Target, the bacterial Mth938-like domain-containing protein: MITGYRFGKIVIDGKPFTHDLILIGNEIKPDWWRTESHRLDIEDIRSVIEEAHPTILVLGAGKFGMMKVPEETKNWLTAQGVQLIVETTGKAVKIYNRLSETQNIVGAFHISC

Starting design, a 63-residue minibinder: QALLIYHVRRIVRARRDGRPIDANAPLTGLHAELFQHVLPAAQDPEEDVTEDEAVRFARLQLQ

The site lay mostly on target loops, where Phe7, Phe64, Met66 and Cys113 formed a hydrophobic patch. From binder helix 2, Val38 and Ala41 rested against target Phe64, and Leu34 and His37 against target Met66. Binder helix 3 covered target Phe7 and Cys113. The binder loop between these helices placed Val49 on target Phe64 and ran an acidic stretch past target Lys63, Thr88, Lys91 and Lys94. All structures and binding outcomes described here were computed, not measured.

Each mutant was made from, and compared with, the best design up to that point, termed the incumbent.

The A54L mutation was predicted to be severely damaging. Binder Ala54, in helix 3, had only grazed target Phe64, and with leucine in its place the complex could not be modelled reliably. The position may have had too little room for a larger side chain.

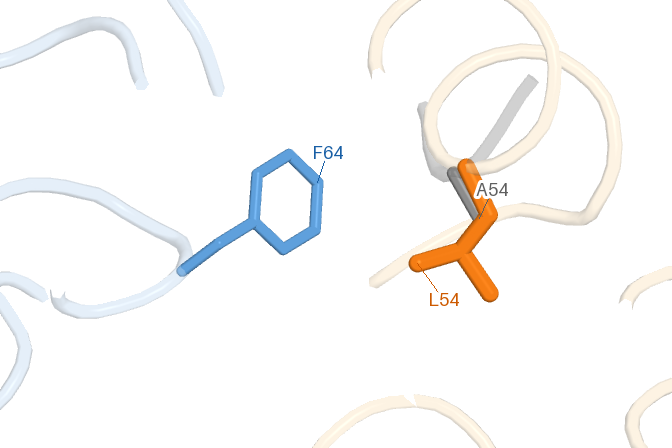
Close-up of A54L beside target Phe64, with the old side chain in gray, the new one in orange and target residues in blue. Here and below, any dashes link polar atoms that lie close in one sampled model; the description keeps to bonds found in a majority of the models.

The F57S mutant was expected to be a far weaker binder than the starting design. From helix 3, binder Phe57 had spanned target Phe7, Phe64, Met66 and Cys113, whereas the serine mutant had no convincing binding mode. A small polar side chain presumably left the middle of this hydrophobic patch unfilled.

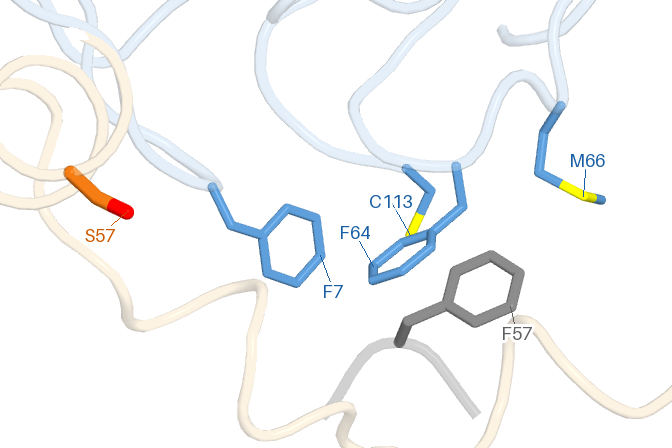
F57S overlaid on the earlier design's pose, with target Phe7, Phe64, Met66 and Cys113.

A58V was predicted to be advantageous, and this mutant became the incumbent. Neither alanine nor valine at this helix 3 position kept in contact with the target, and a salt bridge from binder Glu53 to target Lys63 was lost, so the contacts did not explain the gain. Valine may have improved packing within the binder.

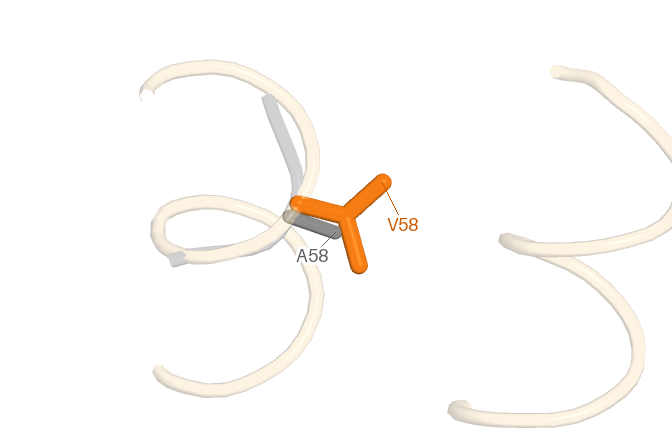
Close-up of A58V, with no target residue near enough to be drawn.

With V38I, the design was expected to be a weaker binder than the incumbent. Valine and isoleucine both lay against target Phe64 from binder helix 2, leaving no obvious cause among the contacts. The added methylene group possibly crowded an already close fit.

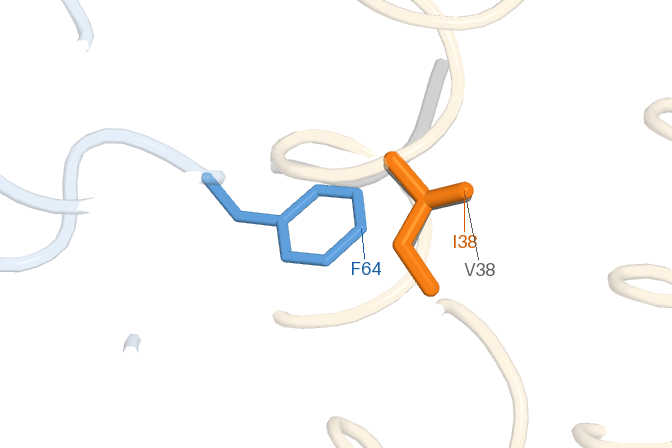
V38I and target Phe64.

E47I, in the binder's acidic loop, was predicted to be highly damaging. Glu47 had hydrogen-bonded to target Thr88 and leaned on target Lys91, and isoleucine kept only the latter contact. The salt bridge between binder Glu53 and target Lys63 returned, but apparently could not offset the loss of a hydrogen bond and of a negative charge beside the lysines.

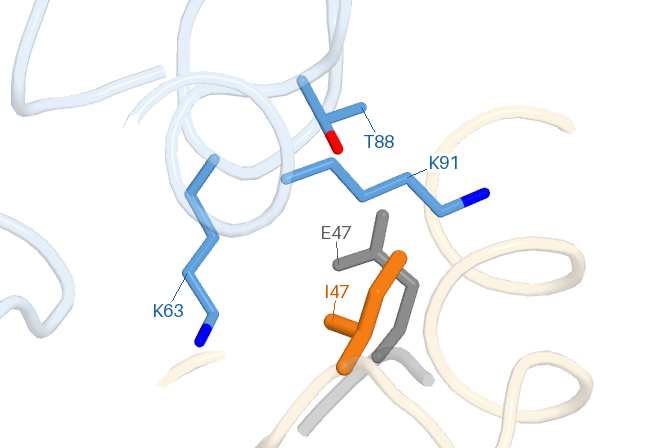
E47I with target Lys63, Thr88 and Lys91.

A much weaker binder was expected from A54D. Where binder Ala54 had lightly brushed target Phe64, aspartate left the binder without a dependable placement. Burying a carboxylate beside an aromatic ring would be costly, but since leucine had also fared badly, lack of space was the simpler inference.

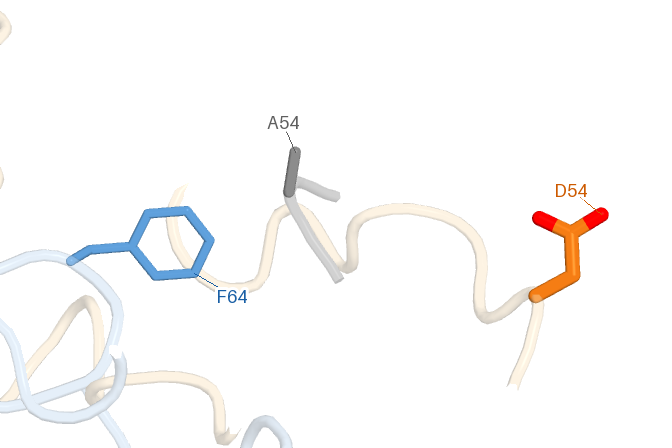
A54D superposed on the earlier design's pose, next to target Phe64.

The D44N mutation was predicted to be strongly damaging. Asp44 in the binder loop had formed a salt bridge with target Lys91, which asparagine scarcely reached. Because the amide is close to aspartate in size and shape, the result suggested that the charge itself mattered here.

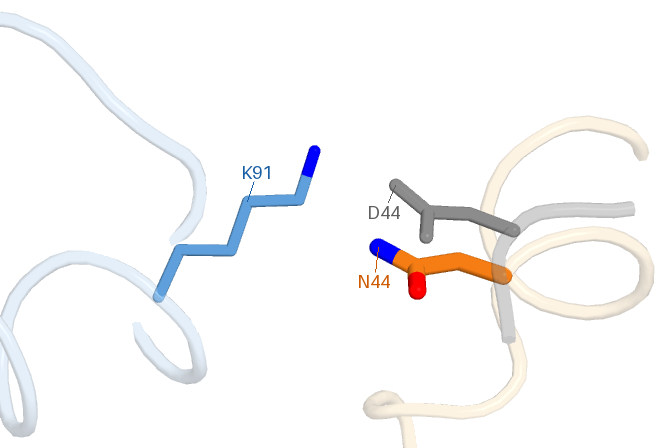
Close-up of D44N and target Lys91.

The H37D mutant was expected to be a far weaker binder. In helix 2, binder His37 had hydrogen-bonded to the backbone of target Phe64 while lying against target Met66. With aspartate, no trustworthy complex emerged. A short carboxylate, which normally cannot donate a hydrogen bond and offers little packing surface, was probably a poor substitute for the imidazole ring.

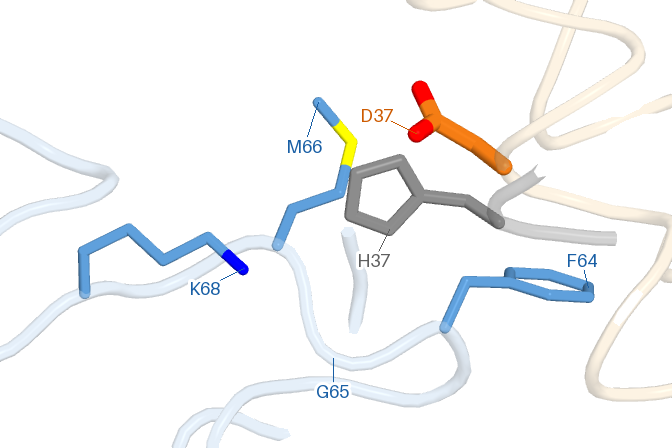
H37D with target Phe64, Gly65, Met66 and Lys68.

Q61E was predicted to be advantageous and was carried forward, making A58V/Q61E the incumbent. In the A58V design, binder Gln61 in helix 3 had only skimmed target His38, Met66 and Cys113. Glutamate packed against each of them and hydrogen-bonded to that histidine, while binder Leu34 regained its packing on target Met66. A carboxylate is a good acceptor for an imidazole NH, and this pairing may have seated the end of the helix more firmly.

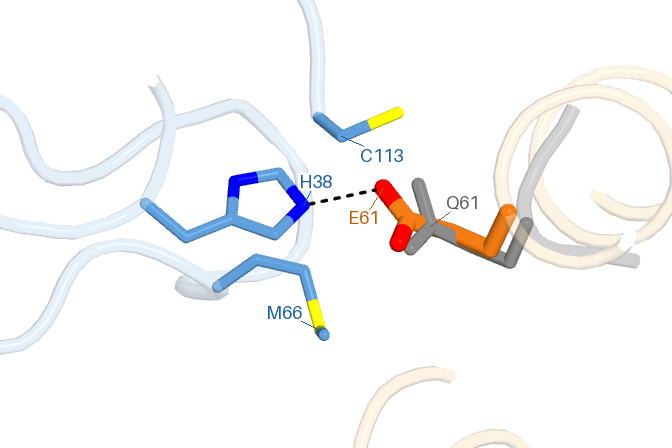
Q61E among target His38, Met66 and Cys113.

Relative to this incumbent, E47H was expected to give a weaker binder. Histidine gave up the glutamate's contacts with target Thr88 and Lys91, and instead lay against target Lys63 and hydrogen-bonded to its backbone. Binder Asp48 exchanged its backbone hydrogen bond to that lysine for a salt bridge, and binder Glu53 also paired with it. These new interactions seemed not to replace what both histidine and isoleucine lacked, namely the negative charge and the bond to target Thr88.

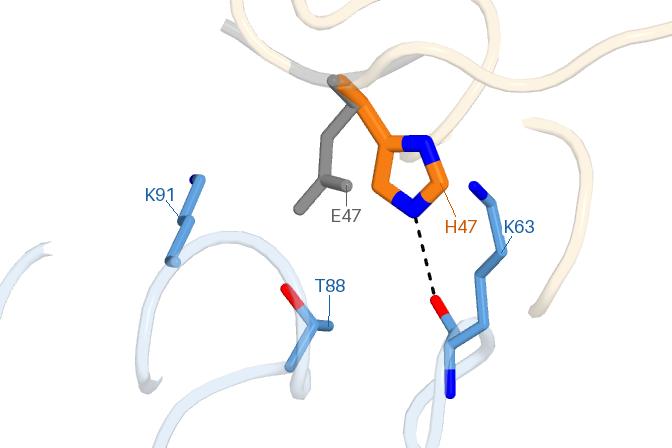
E47H alongside target Lys63, Thr88 and Lys91.

A23S was predicted to be tolerated but brought no clear benefit, and it was not retained. This binder loop position made no lasting contact with the target as either alanine or serine, consistent with a small change outside the interface having little effect.

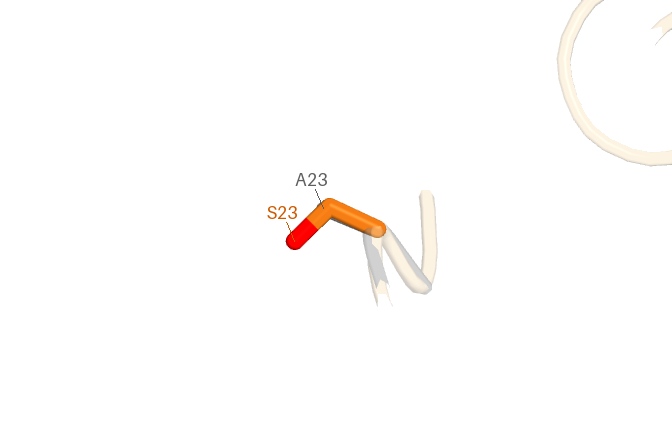
Close-up of A23S, with no target residue within drawing range.

The D48E mutant was expected to bind about as well as the incumbent, which was kept. Both aspartate and glutamate hydrogen-bonded to target Lys63 through the backbone of the binder loop. Lengthening the side chain probably mattered little because both that bond and the charge were preserved.

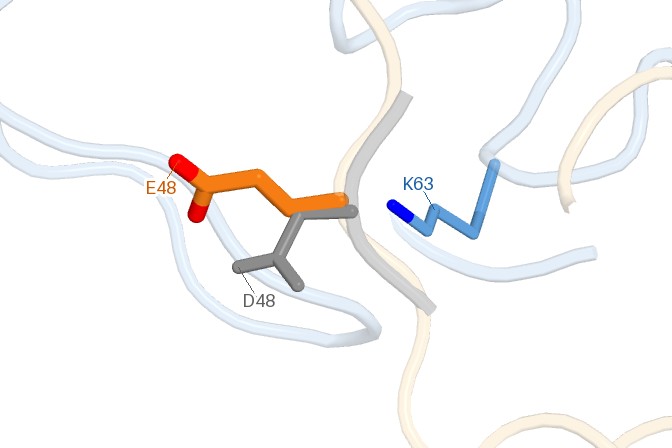
D48E and target Lys63.

For E53R, the predicted effect was severely damaging. Binder Glu53, in helix 3, had rested on target Phe7, and the arginine mutant could not be placed on the target with confidence. The incumbent had no salt bridge here to lose, so likelier causes were the greater length of arginine and its positive charge near target Arg6 and Lys63.

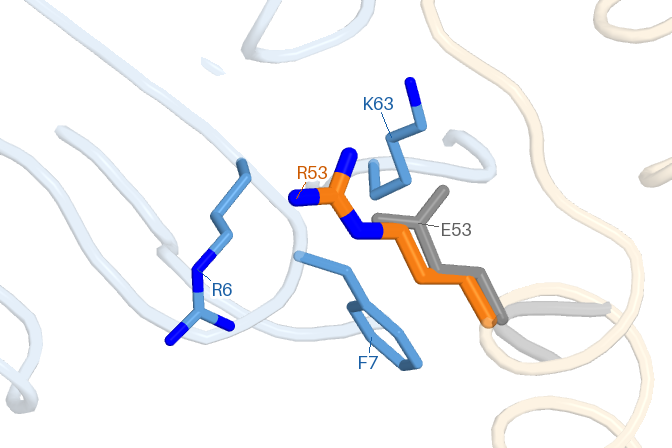
E53R laid over the earlier design's pose, with target Arg6, Phe7 and Lys63.

Introducing E33P was expected to produce a much weaker binder. Binder Glu33 had made only glancing contact with target Met66, yet the mutant yielded no well-defined complex. Proline lacks the backbone NH used in helical hydrogen bonding, and may have distorted the part of helix 2 that presented binder Leu34 and His37.

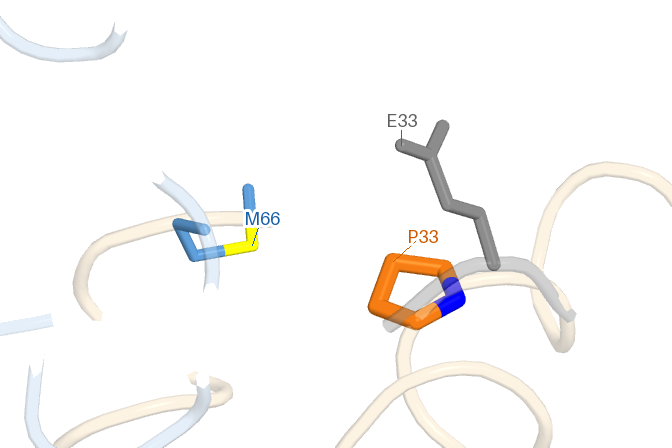
Close-up of E33P near target Met66.

E53W was predicted to be very damaging. The packing of binder Glu53 against target Phe7 gave way to a complex of uncertain arrangement, so an aromatic neighbour did not make this a good place for another ring. Tryptophan and arginine both added bulk and removed a negative charge, and either change could have been responsible.

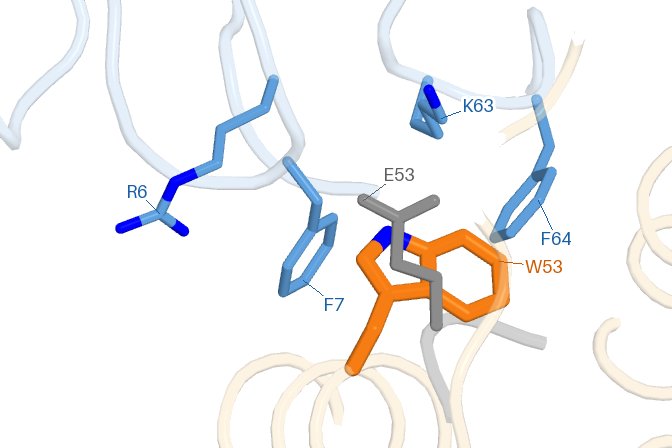
E53W with target Arg6, Phe7, Lys63 and Phe64.

The F57I mutant was expected to be a far weaker binder than the incumbent. Isoleucine still met target Phe7, Phe64 and Cys113 and now reached target Lys63, but it lost target Met66. Elsewhere, binder Glu33 gained a salt bridge with target Lys68, binder His37 bonded to the backbone of target Gly65, and binder Glu47 packed against target Thr88. Binder Arg56 also no longer sat close to the like-charged target Arg6. That these apparently helpful changes did not compensate suggested, together with F57S, that the patch needed the breadth of an aromatic ring.

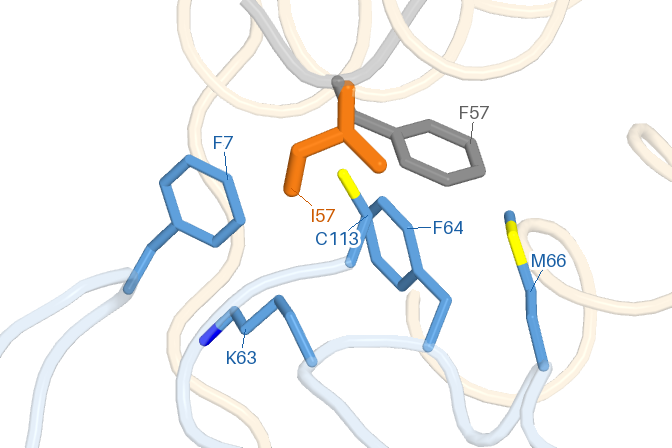
F57I among target Phe7, Lys63, Phe64, Met66 and Cys113.

The best design overall was A58V/Q61E, which had a confidently modelled interface and was expected to be a far stronger binder than the starting design.

Final sequence: QALLIYHVRRIVRARRDGRPIDANAPLTGLHAELFQHVLPAAQDPEEDVTEDEAVRFVRLELQ

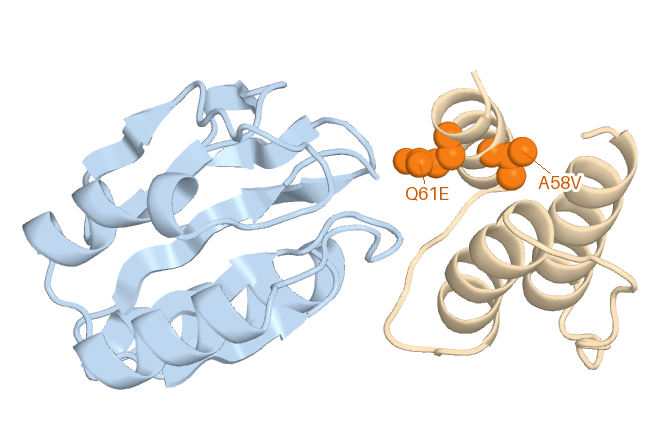
The whole final complex, with the target in pale blue, the binder in pale orange and the A58V/Q61E side chains as orange spheres.

Against this target, the predictions favored a closely fitted hydrophobic centre. Binder Phe57 supplied an aromatic ring across the patch, supported by Val38, Ala41 and Val49 on target Phe64, binder Leu34 on target Met66 and binder Leu60 on target Cys113. Alanine was preferred at binder position 54, and valine over alanine at position 58, outside the interface. Around this centre, the models favored specific polar partners: binder His37 for the backbone of target Phe64, and carboxylates at binder positions 44, 47 and 61 for target Lys91, Thr88 and His38, respectively. Conservative changes at binder positions 23 and 48 made little predicted difference. The changes predicted to harm the binder were added bulk at 38 or 54, large neutral or basic residues in place of Glu53, loss of the ring at 37 or 57, loss of the charge at 44 or 47, and proline at position 33 in helix 2.